# Nanobody variants against a DUF3887 domain-containing protein from Shimia

The surface covered by the nanobody on this target, a DUF3887 domain-containing protein from Shimia, was largely helical, with neighbouring loops and strands supplying the rest. It mixed nonpolar side chains with glutamines and acidic residues. All structures and outcomes described here were computed, and none was measured.

Target sequence: MKKFTAYAALLAICTASVTQAQTNQRTQFNQGLAMFNELVMQHELGEAIDLIQIDKAYGEKDIEALNDVLRKTVPDDFVGSSTVQSAALKNGFRQELLAYWTEAGDYFYVYILMHRREDGFAVLNLQYGKDVQELLGLF

Starting nanobody: QVQLQESGGGLVQPGGSLRLSCAASGFTFSIKLMRWYRQAPGEEREFVAFITSSRGVTNYADSVKGRFTISRDNGKNTLYLQMNSLKPEDTAVYFCVAALAGFGVSWGQGTQVTVSS

Backbone model:
């Protein structure tokens, strides 16, 4: 009992301190990906893409054009999302394939290849569409 | 230099209302998703609401839906949170948060909201 309680208290203290000091890479990625998924679920593809690009500044018209692509492609409301495949590569590279679907079974996919750098995540390849087999081929 | 300055916090009775403001500078406010978070004493920071740049699409935590309204004025670079029907469990420090590129975020310093009789 004492050893377990002490470990739990120390882990909680260390986790809180590490979380504050590490709001950089791991927490940043998890929060960013969750927000990305929420934006796509709301048909805000342009805002989702803008969230992850570090070297581009998207104007209001660019964001709206990307949103319109998704709204034309899958106009119905999304009811679910999931990660189809995730790969942590060497040296901070990683791939994500994300899926979103409507109640009627209309699917939309987003593939992201990115690299963790000091200033955030550089997006190296971003693809989206309805053909999951083509996107799985990028792994 | 990104700067986010919250204001409008204070002490209010249960059932009361407050309007929070966040003055933003150092980035192009009109094209960035903006968020409110809150942190009660001894708790982790909790998502409250976001608003997109383009069509003003909003999303709320279940605990505040129907009571809180997020809004923005791109002409004034200001984010707002209208809080109605306040409850003691809404007591927290409220933070303005800007979503930056590369999954980056910037946090304001926070404004205290206390709901107590």
């Amino acid at each position: 009992m004492k050893k377990f309680t002490a470990y739990a208290a120390l882990l909680a203290i260390c986790t809180a301190s590490v979380t504050q000091a590490q709001t950089n890479q791991r927490t940043q990625f998890n929060q960013g990906l969750a927000m990305f998924n929420e934006l796509v679920m709301q048909h805000e593809l342009g805002e989702a893409i803008d969230l992850i690009q570090i070297d581009k500044a998207y104007g209001e018209k660019d964001i709206e054009a990307l949103n319109d692509v998704l709204r034309k492609t899958v106009p119905d409301d999304f009811v679910g999302s999931s990660t189809v495949q995730s790969a942590a590569l060497k040296n901070g590279f990683r791939q994500e394939l994300l899926a979103y679907w409507t109640e009627a079974g209309d699917y939309f996919y987003v593939y992201i290849l990115m690299h963790r750098r000091e200033d955030g995540f550089a997006v190296l390849n971003l693809q989206y569409g309805k053909d999951v087999q083509e996107l799985l081929g990028l792994f | 230099q990104v700067q986010l300055q919250e204001s409008g916090g204070g002490l209010v009775q249960p059932g009361g209302s407050l309007r929070l403001s966040c003055a933003a500078s150092g980035f192009t406010f009109s094209i960035k998703l903006m968020r409110w978070y809150r942190q009660a004493p001894g708790e982790e920071r909790e998502f409250v609401a976001f608003i997109t740049s383009s069509r003003g699409v909003t999303n709320y935590a279940d605990s505040v839906k129907g009571r809180f309204t997020i809004s923005r004025d791109n002409g004034k670079n200001t984010l707002y949170l209208q809080m109605n029907s306040l409850k003691p469990e809404d007591t927290a420090v409220y933070f303005c948060v800007a979503a930056l590129a590369g999954f980056g975020v910037s946090w304001g310093q926070g404004t205290q909201v206390t709901v107590s009789s």

Residues are numbered sequentially along each chain, without an antibody numbering scheme. Every edit was made in the binder, and each variant was built on and compared with the current lead, the best design up to that point. The starting nanobody, which served as the first lead, had no reliably modelled position on the target.

## R35H

Binder Arg35 in CDR1, which had no assignable contacts, became histidine. Predicted binding was essentially unchanged, and the lead was kept. A shorter, mostly neutral side chain here was not enough to settle the nanobody on the target.

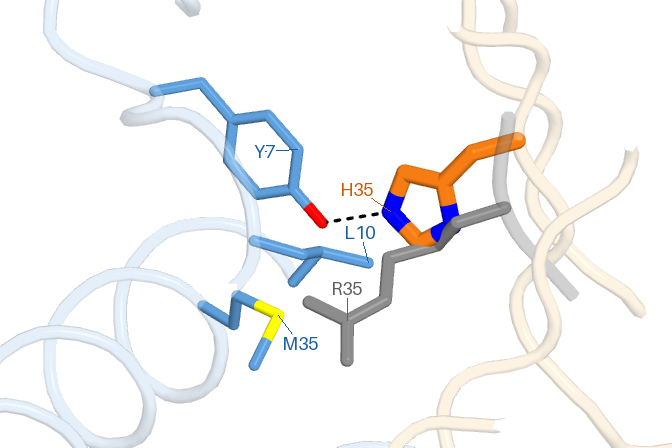
R35H near target Tyr7, Leu10 and Met35, with the old side chain in gray, the new one in orange and target residues in blue. Only one of the repeated predictions is pictured each time, with dashes for its possible hydrogen bonds; the description keeps to bonds found in a majority of the models.

## L33E, T52S and V57K

This variant put an acid at Leu33 in CDR1, trimmed Thr52 to serine and put a lysine at Val57, both in CDR2. None had known partners. It was predicted to bind worse, and its placement was too uncertain to show why.

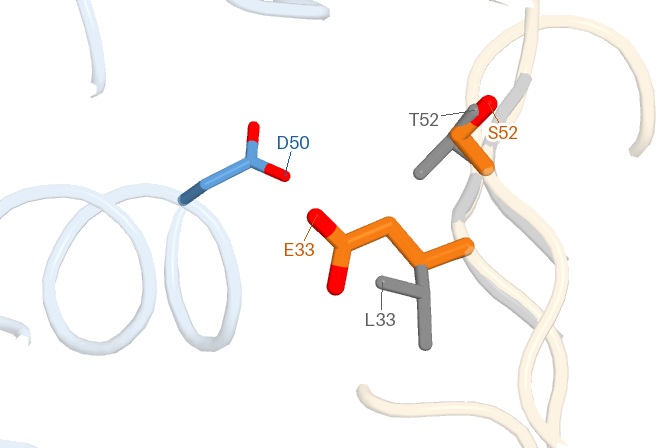
L33E and T52S with target Asp50, the old binder superposed on the new pose.

## T58G, G102S and F103S

With contacts still undefined, Thr58 in CDR2 became glycine, and Gly102 and Phe103 in CDR3 both became serine. Predicted binding was reduced. The edits removed an aromatic ring and redistributed backbone flexibility, but no dependable complex emerged to separate these effects.

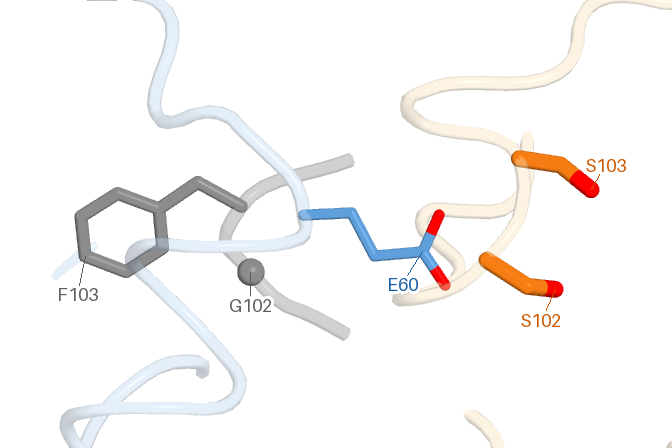
F103S and G102S with target Glu60, the old binder overlaid on the new pose.

## L33E, R55M and G102R

Glutamate at position 33 was combined with methionine at Arg55 in CDR2 and arginine at Gly102, all sites without established contacts. This rearrangement of charge across the three loops reduced predicted binding. The docking remained ambiguous and offered no explanation.

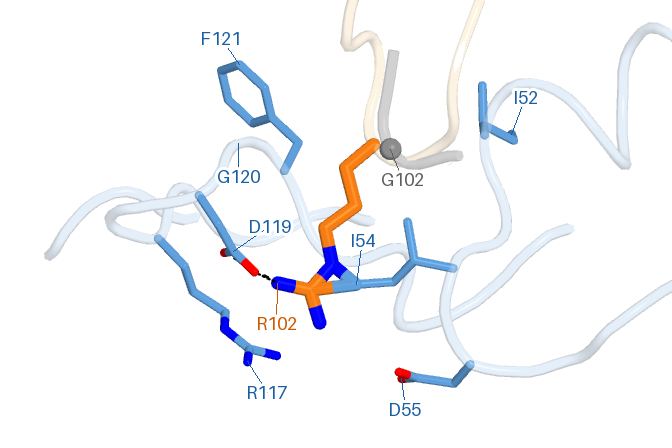
G102R beside target Ile52, Ile54, Asp55, Arg117, Asp119, Gly120 and Phe121.

## I31F, L100V and F103L

Three nonpolar residues with no known partners changed shape: Ile31 in CDR1 gained a ring, Leu100 in CDR3 was shortened, and Phe103 lost its ring. The variant was predicted to bind worse. Its hydrophobic character was preserved, but no interface could be assigned.

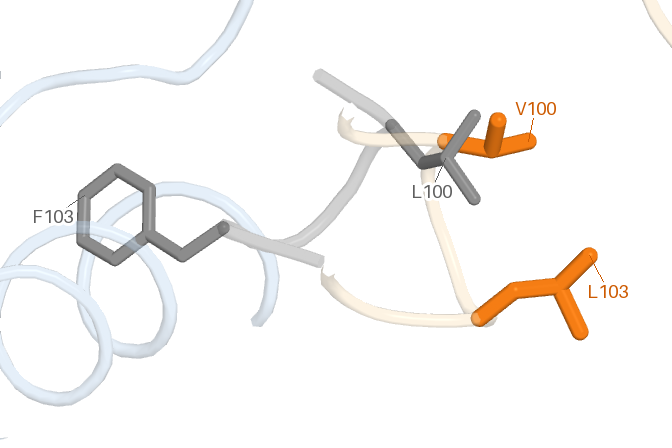
F103L and L100V, the old binder superposed on the new pose, with no target residue near enough to draw.

## R55D, F103Y and G104P

The charge at Arg55 was reversed, Phe103 gained a hydroxyl, and Gly104 in CDR3 became proline. Their original contacts were unknown. Predicted binding fell. Proline restricts a backbone far more than glycine does, although the unresolved complex could not implicate any one edit.

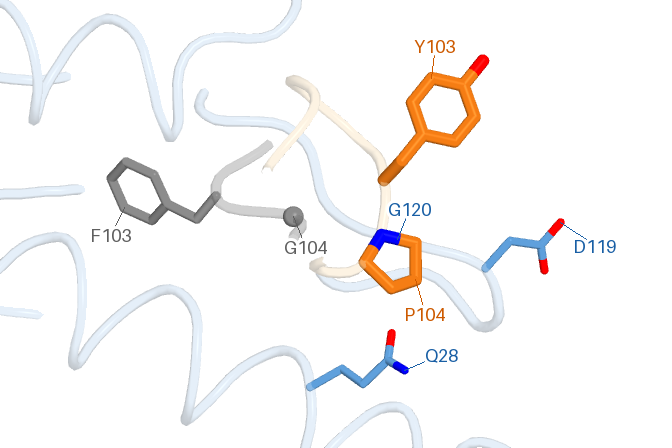
F103Y and G104P with target Gln28, Asp119 and Gly120, the old binder overlaid on the new pose.

## I31F, K32V and G102N

Phenylalanine at position 31 was paired with loss of the neighbouring Lys32 charge and an asparagine at Gly102, again without known contacts. This combination was predicted to bind worse than the lead. No trustworthy pose was available to account for the decline.

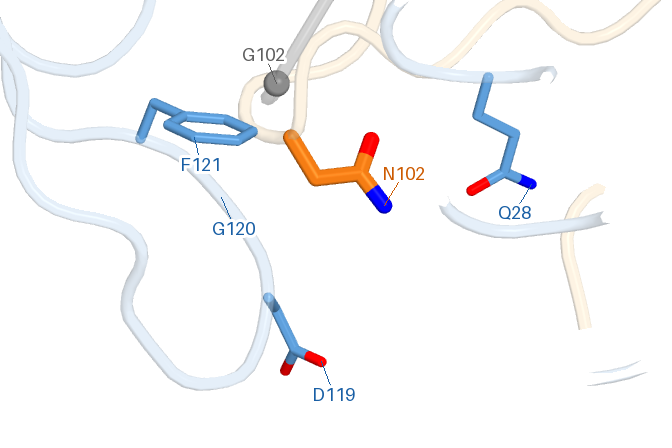
G102N with target Gln28, Asp119, Gly120 and Phe121, the old binder superposed on the new pose.

## F103H

Binder Phe103, still without defined partners, was changed alone to histidine. Predicted binding was reduced. The pose stayed uncertain, but because this edit was isolated, it suggested that a smaller, polar ring suited the position less well than a nonpolar one.

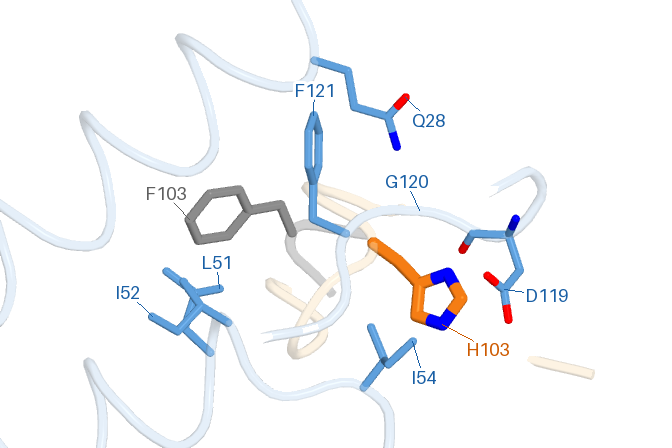
F103H among target Gln28, Leu51, Ile52, Ile54, Asp119, Gly120 and Phe121.

## S54K, V57K and A99G

Lysines replaced Ser54 and Val57 in CDR2, and Ala99 in CDR3 lost its methyl group. None had assignable contacts. The variant was predicted to bind worse. Despite the acidic residues on the target, this added positive charge came with no settled docking.

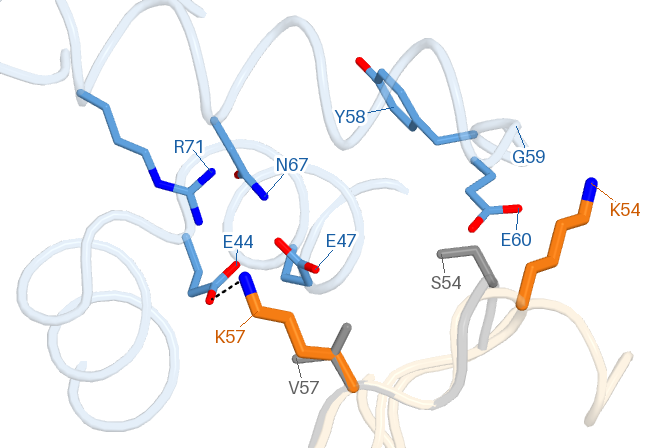
S54K and V57K with target Glu44, Glu47, Glu60 and nearby residues, the old binder overlaid on the new pose.

## I31Y, R35Y and F103N

Tyrosines were introduced at Ile31 and Arg35, and Phe103 became asparagine, all at sites with undetermined partners. Predicted binding declined. That agreed with the response to polar histidine at position 103, though the tyrosines could also have contributed and the complex remained unresolved.

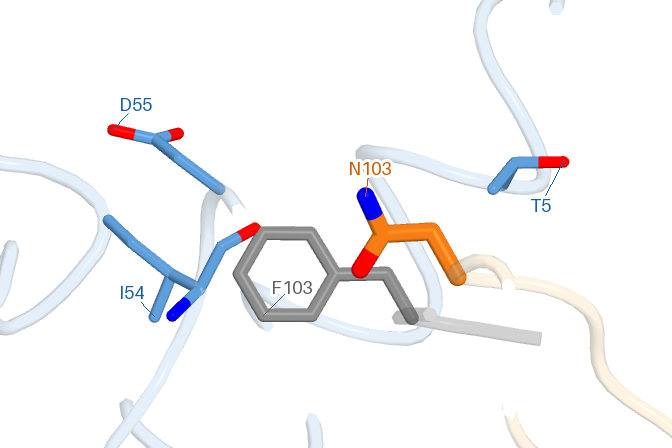
F103N with target Thr5, Ile54 and Asp55, the old binder superposed on the new pose.

## L33E, V57I and A101S

Here glutamate at position 33 accompanied a slightly larger residue at Val57 and a hydroxyl at Ala101 in CDR3. No prior contacts were known. Predicted binding was reduced, again without a reliable pose. L33E had recurred in poorer variants, but never on its own.

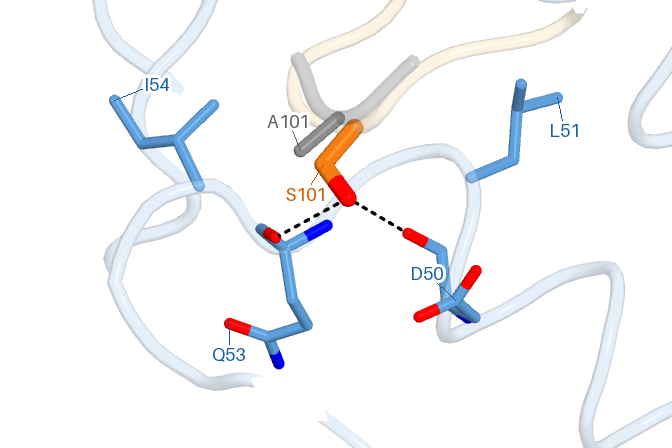
A101S beside target Asp50, Leu51, Gln53 and Ile54.

## L33K, S54D and G102I

Leu33 took a positive charge, Ser54 a negative one, and Gly102 a branched side chain, with their original partners still unknown. The variant was predicted to bind worse, and its orientation stayed in doubt. Neither charge at position 33 had helped in the combinations tried.

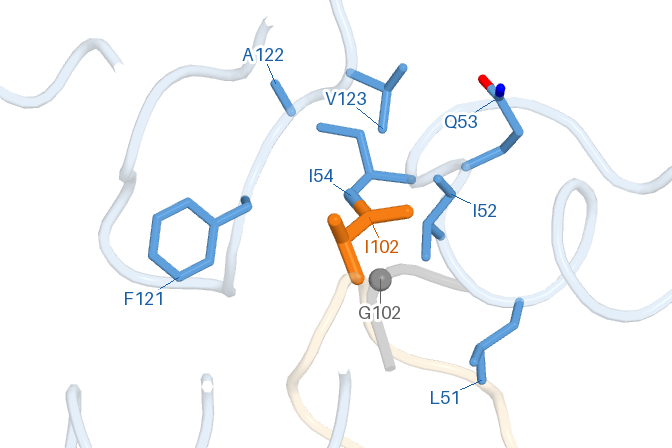
G102I near target Leu51, Ile52, Gln53, Ile54, Phe121, Ala122 and Val123.

## R35H, A99W and G104S

Histidine at position 35 returned, together with tryptophan at Ala99 and serine at Gly104. None of the old residues had defined contacts. Predicted binding improved, and this variant became the current lead.

The nanobody now had a well-defined pose. Binder Trp99 lay against target Gln31, Gly32, Met35 and Leu51, while binder His35 also met target Met35. Binder Ser104 only grazed target Gln28. A helical glycine leaves room for a broad ring, so the indole may have filled space that alanine could not. R35H alone had made little difference, pointing to the CDR3 edits or the combination, but A99W was not isolated.

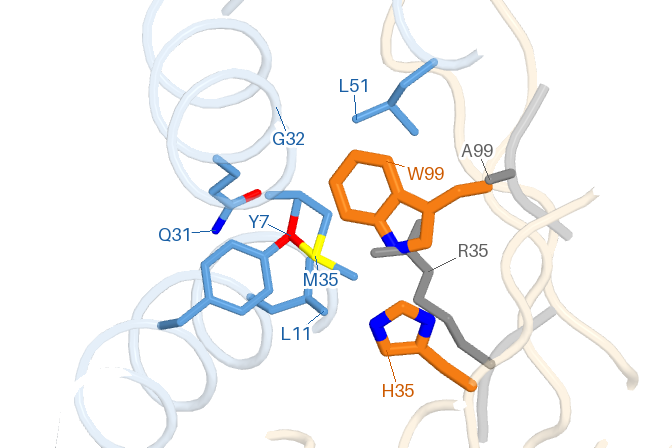
A99W and R35H with target Tyr7, Leu11, Gln31, Gly32, Met35 and Leu51.

## S30G, R55S and F103L

Three side chains were made smaller. Binder Ser30 in CDR1 had only brushed target Glu60. Binder Arg55 had formed a salt bridge with target Glu44 while resting against the like-charged Arg71. Binder Phe103 had nestled among target Phe29, Gly32, Leu51, Ile52 and Phe121, its backbone hydrogen bonding to Gln28 and the Leu51 backbone.

Predicted binding was reduced, and the lead was retained. The defined pose disappeared. Loss of the salt bridge and poorer filling of the nonpolar site by leucine were both plausible causes, but could not be separated from each other or from S30G.

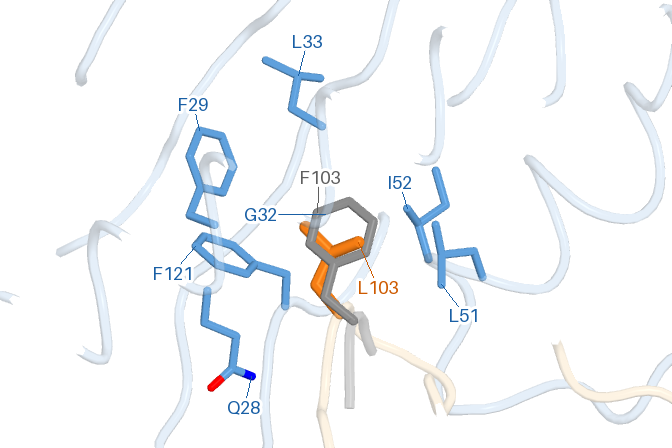
F103L among target Gln28, Phe29, Gly32, Leu33, Leu51, Ile52 and Phe121.

## S30R, T52Y and S53V

Binder Ser30, with its marginal contact to target Glu60, became arginine. In CDR2, Thr52 had rested on target Glu44 and Glu47 and became tyrosine. Ser53, which had hydrogen bonded to target Glu47 through both backbone and side chain, became valine.

Predicted binding improved greatly, and all three edits were carried forward. The pose shifted. Binder Arg30 reached target Asp119, and binder Tyr52 lay against target Leu39 and Glu47 while hydrogen bonding to Glu44. Val53 had no consistent partner. The unedited binder Lys32 gained hydrogen bonds to the backbone of target Asp50 and Gln53 and contact with Leu51. Meanwhile, binder Leu33 left target Leu39, and binder Phe50 left target Met35 and Glu38.

Longer side chains able to donate hydrogen bonds probably suited these acidic surroundings, but the gain belonged to the three edits and the repositioning together.

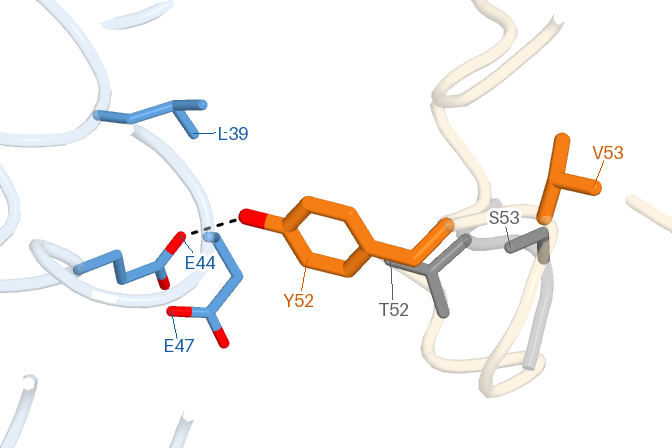
T52Y and S53V with target Leu39, Glu44 and Glu47, the old binder overlaid on the new pose.

## A101P

Binder Ala101 in CDR3, which had sat against target Ile54, became proline. The variant was predicted to bind far worse and was set aside.

Pro101 made only glancing contact with target Leu51, Gln53, Ile54 and Asp119. As the nanobody moved, its Arg30 lost target Asp119, and its Lys32 lost both hydrogen bonds to the target backbone. New contacts from binder Lys32 and Tyr52 to target Asp50, and from binder Arg55 to target Glu47, evidently did not compensate. Proline's ring and missing amide hydrogen may have distorted CDR3 enough to disturb the other loops' fit.

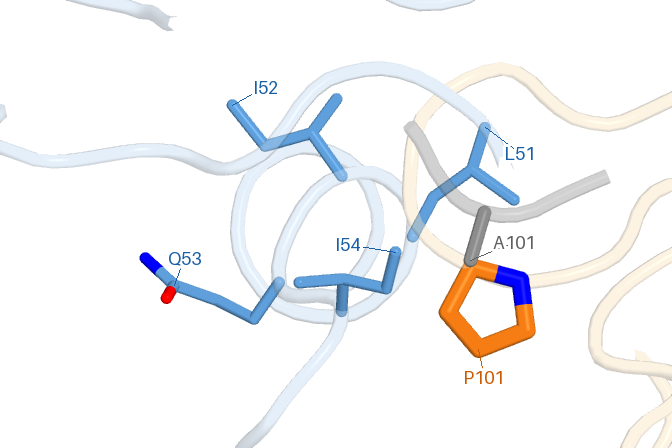
A101P beside target Leu51, Ile52, Gln53 and Ile54.

## S104G

Binder Ser104, lightly touching target Gln28 and Gly120, was returned to glycine. Predicted binding improved, and the variant became the current lead.

Gly104 kept only a faint contact with target Gln28. The pose shifted, and binder Phe103 no longer lay against target Phe121. These contacts did not explain the gain, though glycine may have allowed a more comfortable CDR3 backbone. The serine had arrived in an improved variant, yet was not itself favored in this setting.

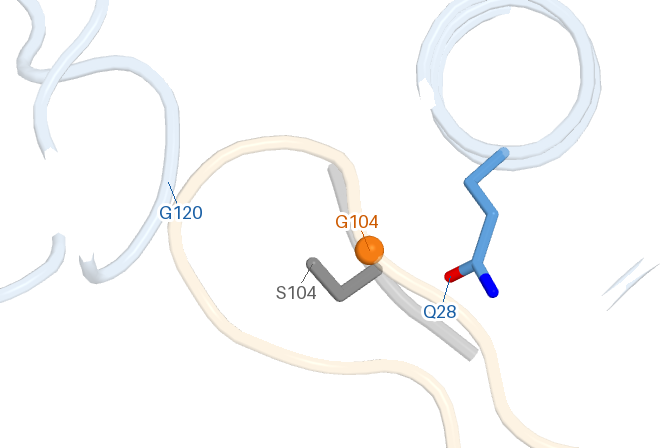
S104G with target Gln28 and Gly120.

## Resulting design and target preferences

The best design overall carried S30R, R35H, T52Y, S53V and A99W. It was predicted to bind far better than the starting nanobody, with a confidently modelled interface.

Final nanobody: QVQLQESGGGLVQPGGSLRLSCAASGFTFRIKLMHWYRQAPGEEREFVAFIYVSRGVTNYADSVKGRFTISRDNGKNTLYLQMNSLKPEDTAVYFCVAWLAGFGVSWGQGTQVTVSS

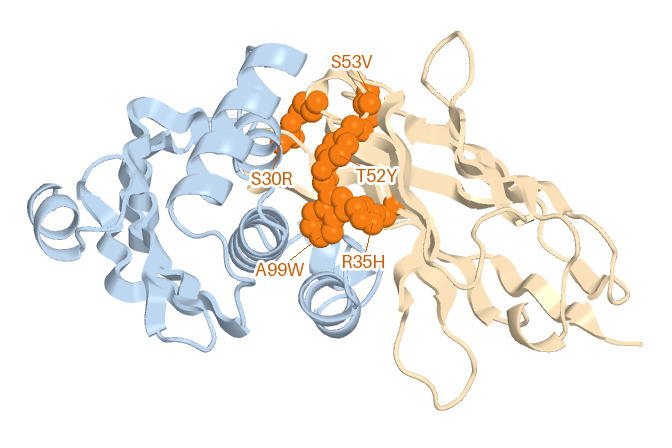
The whole final complex, with the target in pale blue, the binder in pale orange and side chains that differ from the start as orange spheres.

The predictions favored a CDR3 with large aromatic residues set among small ones. Binder Trp99 covered target Gln31, Gly32 and Met35, and binder Phe103 contacted target Phe29, Gly32, Leu33, Ile52 and Met114. Between them, Ala101 met target Ile54, and Gly102 formed backbone hydrogen bonds with target Ile52 and Phe121. Further support came from binder Leu33 on target Met35, Val105 on target Gln28 and Gln31, and the framework, where Phe47 met target Phe4 and Trp107 hydrogen bonded to target Gln22 and Gln31.

Around this core, the modelled interface favored basic residues and hydrogen bond donors facing target acids. Binder Lys32 and Arg55 formed salt bridges with target Asp50 and Glu47, respectively. Binder Tyr52 hydrogen bonded to target Glu44, and binder Arg30 to the backbone of target Asp119.

Single edits argued against proline at binder position 101, serine in place of glycine at 104 and, before any pose was established, histidine at 103. Other replacements of Phe103, side chains at Gly102 and charges at Leu33 appeared only in combinations with reduced predicted binding, so those cautions are weaker. Overall, the predictions favored keeping both CDR3 aromatics, their small neighbours, and the polar side chains that reach the target's acidic residues.